The target is the protease inhibitor Inh from Litoreibacter.

Target sequence: MRRRGAALDAKPRGAHLAAMKRFCLFALLALPAQAETKMTATQFGAFSEGYTVFFNRHGAPYGAEQYLKNKQVIWSFLDGTCQRGIWFGERDEICFLYDDQPDALCWYFFDDGQRKSARIVGDDPADDLVVSGQSKSPLSCPGPDVGVSYRP

Starting binder sequence: NLLEIAEKLRELFDEMVEAVVQYESTGDPAYVELFDEVAEEFEYYLEAMEELAEALGSEEGKIFAKHFKAVLEYLQRRIKKLQ

Co-folded model of the target and the binder:
């Protein structure tokens, strides 16, 4: 999973985490709160392998990633371009290393029983990606690498 | 064959990651030694993958080897940074 542009834009102004803590108390006493749990690498692999996983950011389409055998991935910002890489687990992080980058970008993946979400390690929770769906269909990418690389 | 080499590389990769994690959490230099031993074996199978993929004309095998080579280099940088 990739960050768009790597612009390192300033944190959203006025995004004070303290204000959001108060609203957690309105989660009515009638329902058990589903605690977010980090997905292990094994759980993530079982969820992702053989699928294209779609992600929203702030409720809008952000990107998709096709998960191939042997932890290989193809990422797209859904802009007609695709980038190849590999993922691996390290402690409670899922890390992605793409062909055009020397260092991995690591994420926490969360599952609260109803939805899955992802956060870049060290980033603001307000910018979390939310899994919007999965498909067995490969990504539509230009060139010979689109969805035809899935081999044992 | 390529499948057997790929499976071996995945196993060794997991061992390298675990050695890095254990070194980071314990500080025990035995985990650096373990990492180096596993990485040497990983490099052996990586070269085998590269050679066999080239001989068979397997583009998928070449891409696999490229990705695992990059991961090896990343983990080597990680463990050096911890020392």
């Amino acid at each position: 999973m990739r960050r768009r542009g790597a612009a390192l834009d300033a944190k959203p102004r006025g995004a004070h985490l303290a204000a959001m803590k108060r609203f957690c108390l309105f989660a009515l006493l009638a329902l058990p709160a589903q605690a977010e749990t980090k997905m292990t690498a094994t759980q993530f692999g079982a969820f992702s392998e053989g699928y294209t996983v779609f992600f929203n950011r702030h409720g809008a389409p952000y990107g998709a990633e096709q998960y191939l055998k042997n932890k290989q991935v193809i990422w797209s910002f859904l802009d007609g371009t695709c980038q190849r890489g590999i993922w691996f687990g390290e402690r409670d992080e899922i890390c992605f290393l793409y062909d055009d980058q020397p260092d991995a970008l690591c994420w926490y993946f969360f599952d609260d029983g109803q939805r899955k979400s992802a956060r870049i390690v060290g980033d603001d929770p307000a910018d979390d990606l939310v899994v919007s769906g999965q498909s067995k269909s490969p990504l539509s990418c230009p060139g010979p690498d689109v969805g035809v690389s899935y081999r044992p | 064959n390529l499948l057997e080499i790929a499976e071996k590389l995945r196993e060794l990769f997991d061992e390298m990651v675990e050695a890095v994690v254990q070194y980071e959490s314990t500080g025990d230099p035995a985990y650096v030694e373990l990492f180096d031993e596993v990485a040497e074996e990983f490099e052996y199978y990586l070269e085998a993958m590269e050679e066999l993929a080239e001989a068979l004309g397997s583009e998928e095998g070449k891409i696999f080897a490229k990705h695992f080579k990059a991961v090896l280099e990343y983990l080597q940088r990680r463990i050096k940074k911890l020392q």

All structures and binding outcomes here are computed predictions, not measurements.

## Candidate 1: R77N

Arg77, on the binder's third helix, forms a salt bridge with target Asp103 and a hydrogen bond to the backbone of Pro102. With R77N, predicted affinity falls. Asparagine keeps no steady contact, probably because it is too short and lacks the charge. The links from binder Lys66 to target Asp99 and from binder His67 to target Gln72 also disappear.

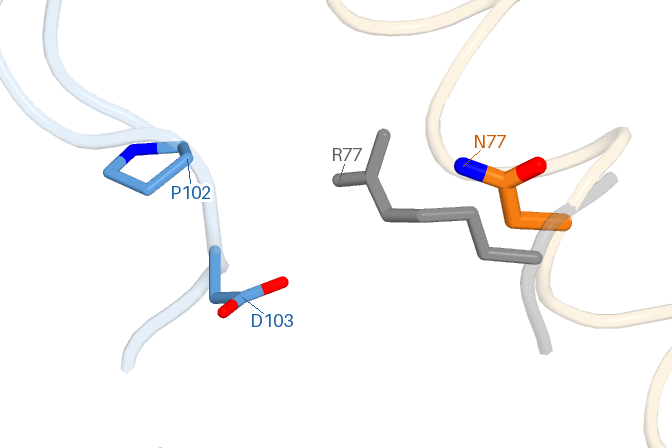
R77N beside target Pro102 and Asp103, with the old side chain gray, the new one orange and target residues blue. These views use one predicted model apiece and draw its polar contacts as dashes; the description keeps to bonds found in a majority of the models.

## Candidate 2: V17A

V17A trims a first-helix valine that rests against target Glu90. The candidate is far less likely to bind, by the model, and cannot be placed reliably on the target. The two lost methyl groups may supply packing that seats this helix.

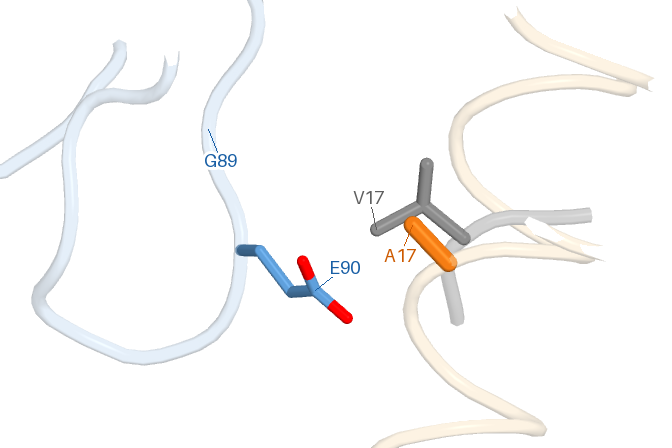
V17A near target Gly89 and Glu90.

## Candidate 3: R78D

Binder Arg78, in the third helix, pairs with target Glu90 while lying close to the positive Arg91. R78D scores far below the baseline. No dependable binding arrangement emerges, plausibly because the charge reversal turns attraction to Glu90 into repulsion.

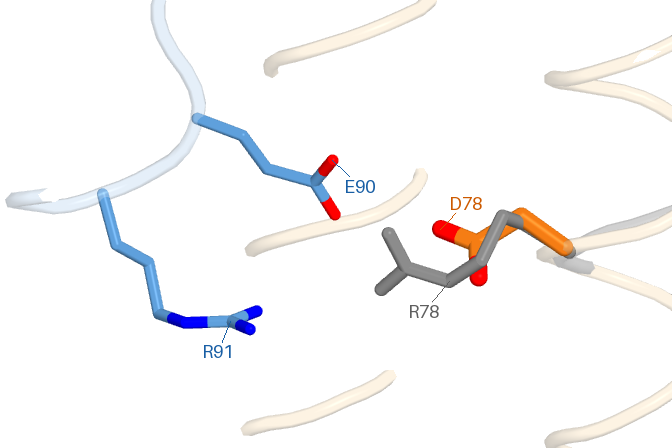
R78D overlaid on the baseline pose, with target Glu90 and Arg91.

## Candidate 4: R10K

In the first helix, Arg10 lies against target Asn70 and hydrogen-bonds to it. Predicted binding is improved by R10K, which becomes the baseline. Lysine keeps both interactions, while binder Leu3 leaves target Pro152 and binder His67 leaves target Arg84. The slimmer side chain may fit more easily, but the contacts do not explain the gain.

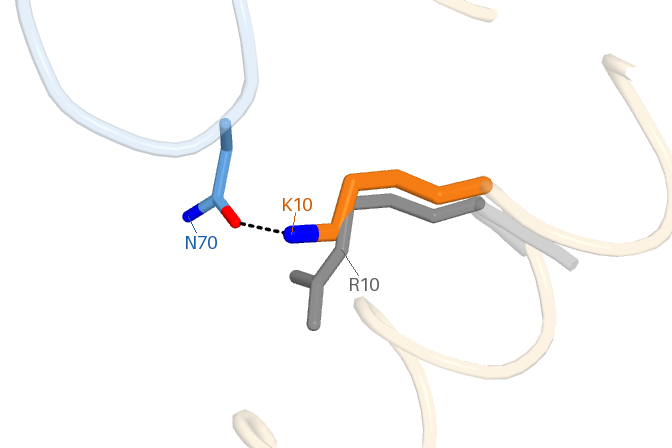
R10K next to target Asn70.

## Candidate 5: F64E

F64E puts an acid in place of a third-helix phenylalanine that leans on target Asn70. The candidate is predicted to bind worse, so Phe64 stays. Glutamate hydrogen-bonds to Asn70 and touches both it and target Gln72. These added contacts offer no clear reason for the decline on this baseline.

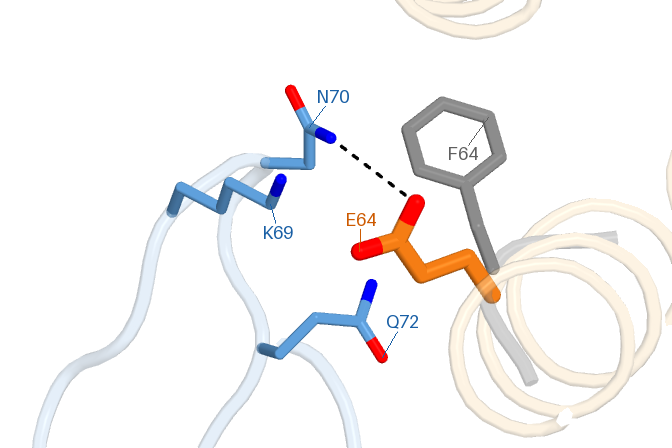
F64E with target Lys69, Asn70 and Gln72.

## Candidate 6: Y74Q

Tyr74, on the third helix, nestles against target Phe88, Asp103 and Ala104. Predicted affinity falls sharply with Y74Q. The binder's placement becomes uncertain, suggesting that a flexible amide cannot replace the broad packing surface of the ring.

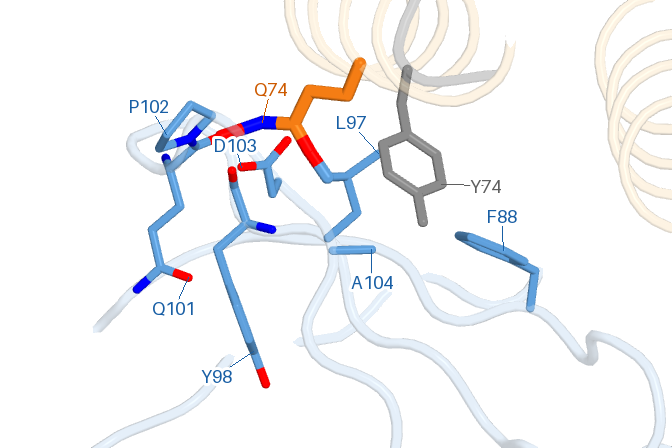
Y74Q amid target residues including Phe88, Asp103 and Ala104.

## Candidate 7: E24Q

E24Q neutralizes a first-helix glutamate that forms a salt bridge with target Arg91 and sits near the acidic Glu90. Predicted binding is greatly reduced. Glutamine holds no lasting contact, and binder Asp14 loses its bridge to target Lys71. Attraction to Arg91 seems to outweigh any repulsion from Glu90.

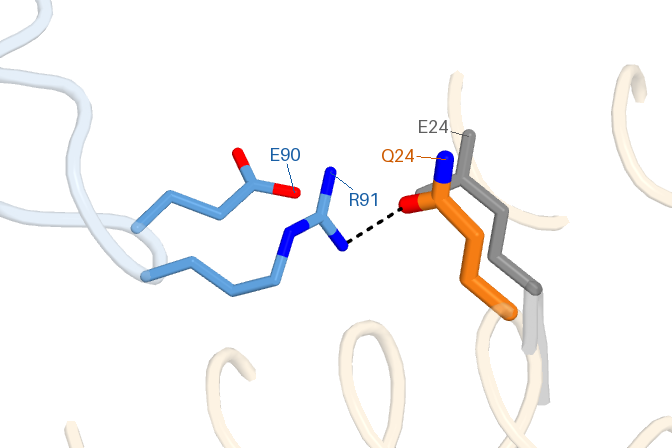
E24Q beside target Glu90 and Arg91.

## Candidate 8: D14Q

Asp14 ties the first helix to target Lys71 through a salt bridge. With D14Q, the candidate is predicted to bind much worse. Glutamine only grazes the lysine, so the lost charge pair is the likely cause.

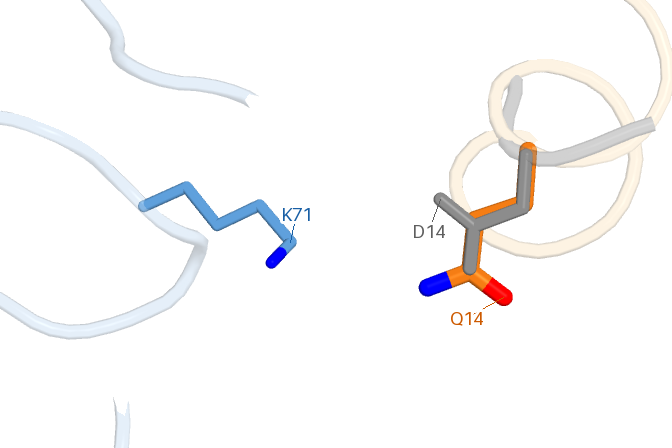
D14Q near target Lys71.

## Candidate 9: I63K

I63K replaces a third-helix isoleucine that just brushes target Gln72. The result scores far below the baseline. The new lysine and binder His67 both come to rest on target Arg84. More contact need not help: bringing a positive charge against an arginine probably costs more than the packing returns.

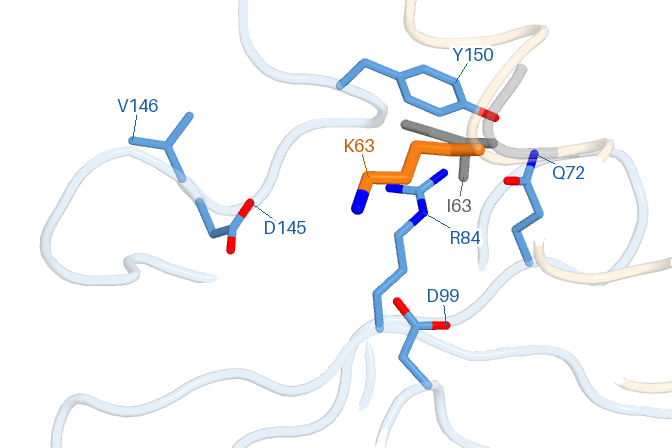
I63K among target residues including Gln72, Arg84 and Asp99.

## Candidate 10: L3D

Leu3, near the start of the first helix, has no persistent target contact in the baseline. Predicted affinity rises with L3D, and the change is carried forward alongside R10K. Aspartate forms a salt bridge with target Lys69, which likely turns an idle position into an anchor. Elsewhere, binder His67 regains target Arg84 and hydrogen-bonds to the Gly85 backbone, while binder Val71 reaches target Leu97.

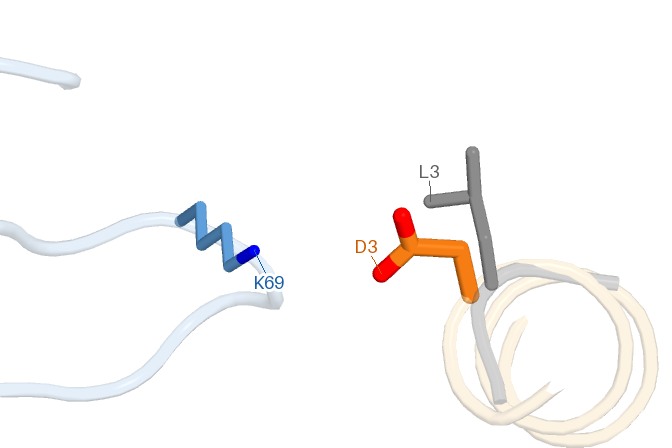
L3D next to target Lys69.

## Candidate 11: H67Q

His67, in the third helix, hydrogen-bonds to target Gln72, Asp99 and the Gly85 backbone, and fits against Gln72 and the strand from Arg84 to Ile86. H67Q makes the design less likely to bind, by the model. Glutamine preserves the bonds to Gln72 and Gly85 but loses the packing and the bond to Asp99. Binder Lys66 also releases Asp99, and binder Val71 parts from target Phe88 and Leu97. An amide apparently does only part of the ring's job.

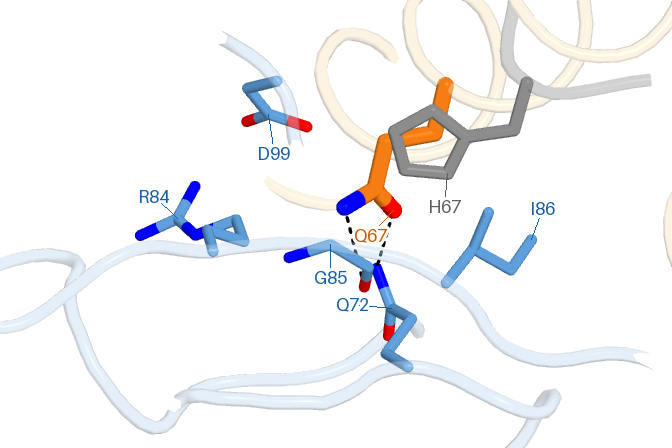
H67Q with target Gln72, Arg84, Gly85, Ile86 and Asp99.

## Candidate 12: H67V

H67V swaps the same histidine, with its hydrogen bonds and strand packing, for a small nonpolar residue. Predicted affinity falls steeply. Valine still touches target Arg84, Gly85 and Ile86 but makes none of the hydrogen bonds. Contacts shift elsewhere too, with some new packing but no bridge from binder Arg77 to target Asp103. Comparison with glutamine suggests that the polar bonds matter more here than packing alone.

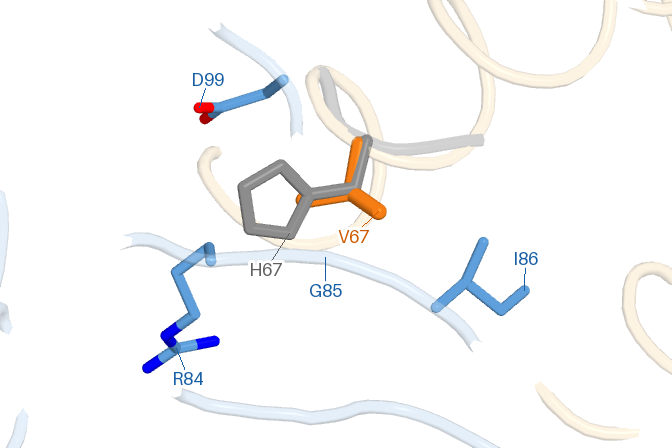
H67V with the baseline binder overlaid on the new pose, near target Arg84, Gly85, Ile86 and Asp99.

## Candidate 13: I63Y

In the current baseline, binder Ile63 lies against target Arg84. Predicted binding is essentially unchanged by I63Y, and isoleucine is retained. Tyrosine makes the same contact, which fits the idea that lysine's drawback here is charge rather than size.

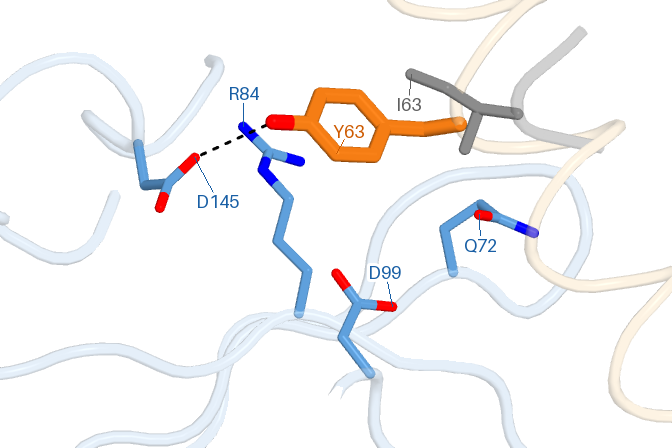
I63Y near target Gln72, Arg84, Asp99 and Asp145.

## Candidate 14: Y74E

Y74E substitutes an acid for the binder tyrosine that contacts target Phe88, Asp103 and Ala104. By the model, this candidate is much less likely to bind, and no convincing complex forms. Loss of the ring is the probable cause, perhaps compounded by repulsion from Asp103.

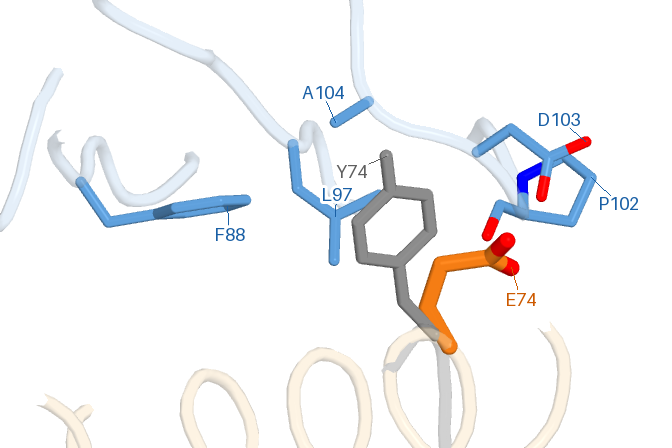
Y74E overlaid on the baseline pose, with target residues including Phe88, Asp103 and Ala104.

## Candidate 15: V21K

Val21, on the first helix, sits against target Glu90 and Arg91, and its backbone hydrogen-bonds to the arginine. V21K sharply reduces predicted binding. The model cannot settle on a placement, possibly because a long, positive side chain crowds or repels Arg91.

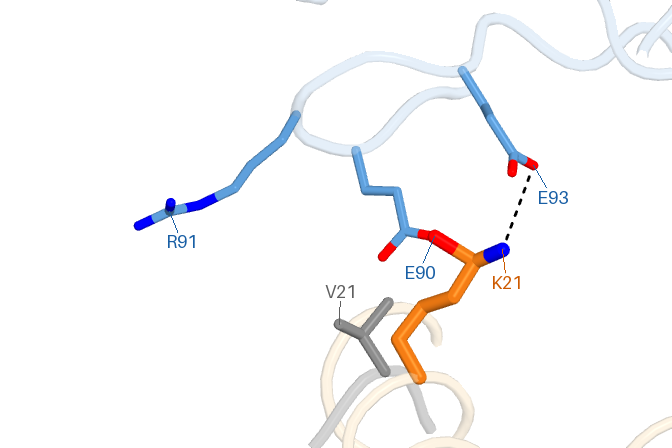
V21K beside target Glu90, Arg91 and Glu93.

## Candidate 16: Y74Q

Y74Q is now made on the baseline carrying L3D, where binder Tyr74 still meets target Phe88, Asp103 and Ala104. It scores far below that baseline and again lacks a trustworthy pose. Since neutral and acidic replacements fare alike, the missing ring is the simplest explanation.

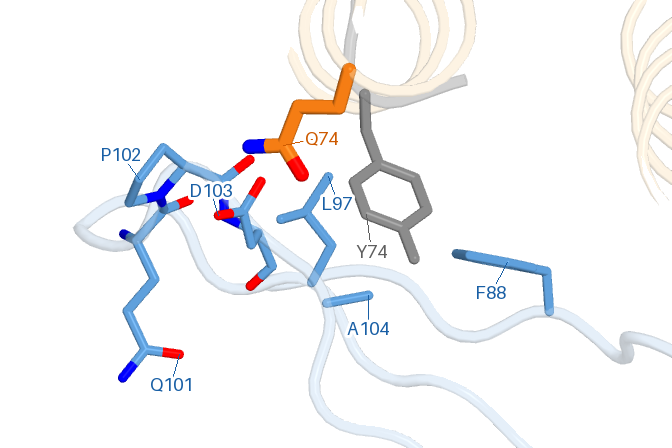
Y74Q overlaid on the baseline pose, near target residues including Phe88, Leu97 and Asp103.

## Candidate 17: F64E

F64E is now made with L3D present, replacing the binder phenylalanine that rests on target Asn70. The candidate is predicted to bind better and becomes the baseline. Glutamate again hydrogen-bonds to Asn70 and contacts Gln72, and binder Lys10 now also touches target Lys71. A polar residue plausibly suits these amides, yet the same glutamate contacts accompany a decline in candidate 5. The effect appears to depend on Asp3, for reasons the contacts leave open.

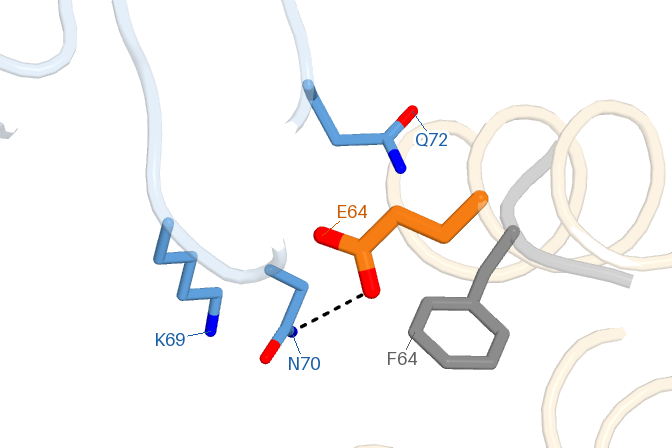
F64E with target Lys69, Asn70 and Gln72.

## Candidate 18: E7D

E7D shortens a first-helix acid that only skims target Asn70. Predicted affinity stays about level, so Glu7 remains. Aspartate is equally peripheral, suggesting that this position contributes little.

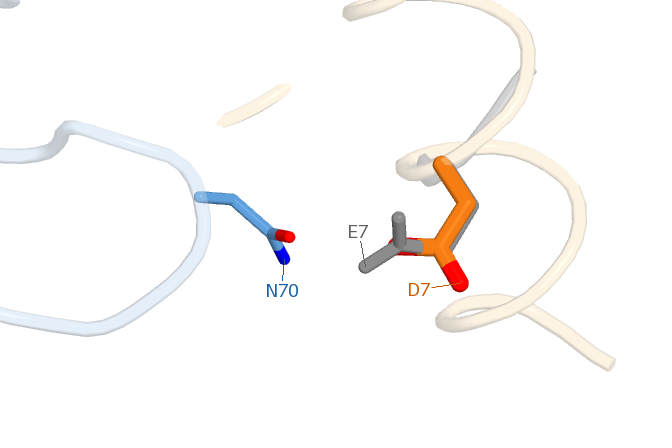
E7D near target Asn70.

## Candidate 19: S25E

Ser25, toward the end of the first helix, hydrogen-bonds to target Arg91. S25E scores about the same as the baseline and is not kept. Glutamate lies along Arg91 and forms a salt bridge with it, but binder Val71 loses target Phe88 and Leu97. The gain and loss may cancel.

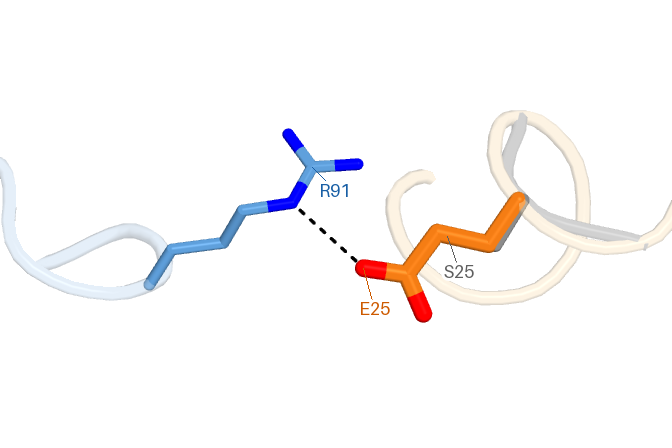
S25E next to target Arg91.

## What the predictions favor

The best design combines L3D, R10K and F64E. It has a confidently modelled interface and is predicted to bind far better than the start.

Final binder sequence: NLDEIAEKLKELFDEMVEAVVQYESTGDPAYVELFDEVAEEFEYYLEAMEELAEALGSEEGKIEAKHFKAVLEYLQRRIKKLQ

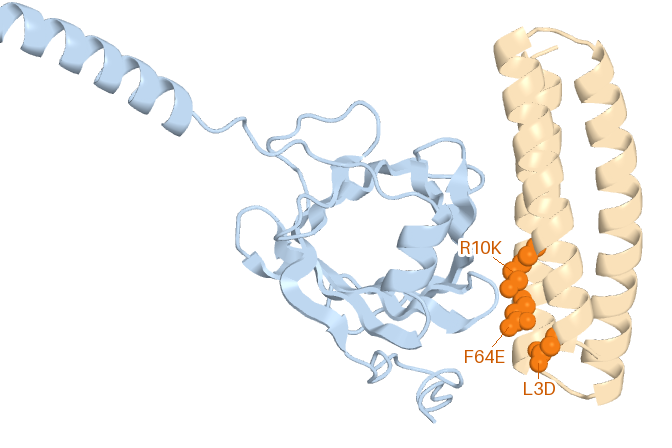
The final complex, with the target pale blue, the binder pale orange and the L3D, R10K and F64E side chains as orange spheres.

The predictions favor a binder that covers target Ile86 and Phe88 with nonpolar and aromatic side chains, here Phe13, Phe68, Val71 and Tyr74. Only Tyr74 is varied among these, and its ring appears critical. Binder position 67 favors histidine, which combines strand packing with hydrogen bonds, and positions 17 and 21 favor valine against target Glu90 and Arg91.

Around this core, the model prefers complementary charges. Binder acids at 3 and 14 meet target Lys69 and Lys71, and binder arginines at 77 and 78 meet target Asp103 and Glu90. An acid is also favored at 24, although its bridge to target Arg91 is absent from the final model. Near target Asn70, the preference is for lysine at 10 and, with Asp3 present, glutamate at 64. Binder positions 7, 25 and 63 tolerate aspartate, glutamate and tyrosine respectively, without predicted gain.

The predictions argue against removing the binder's rings at 67 and 74, shrinking Val17, neutralizing or reversing its paired charges, and placing lysine at 21 or 63 beside the target's arginines.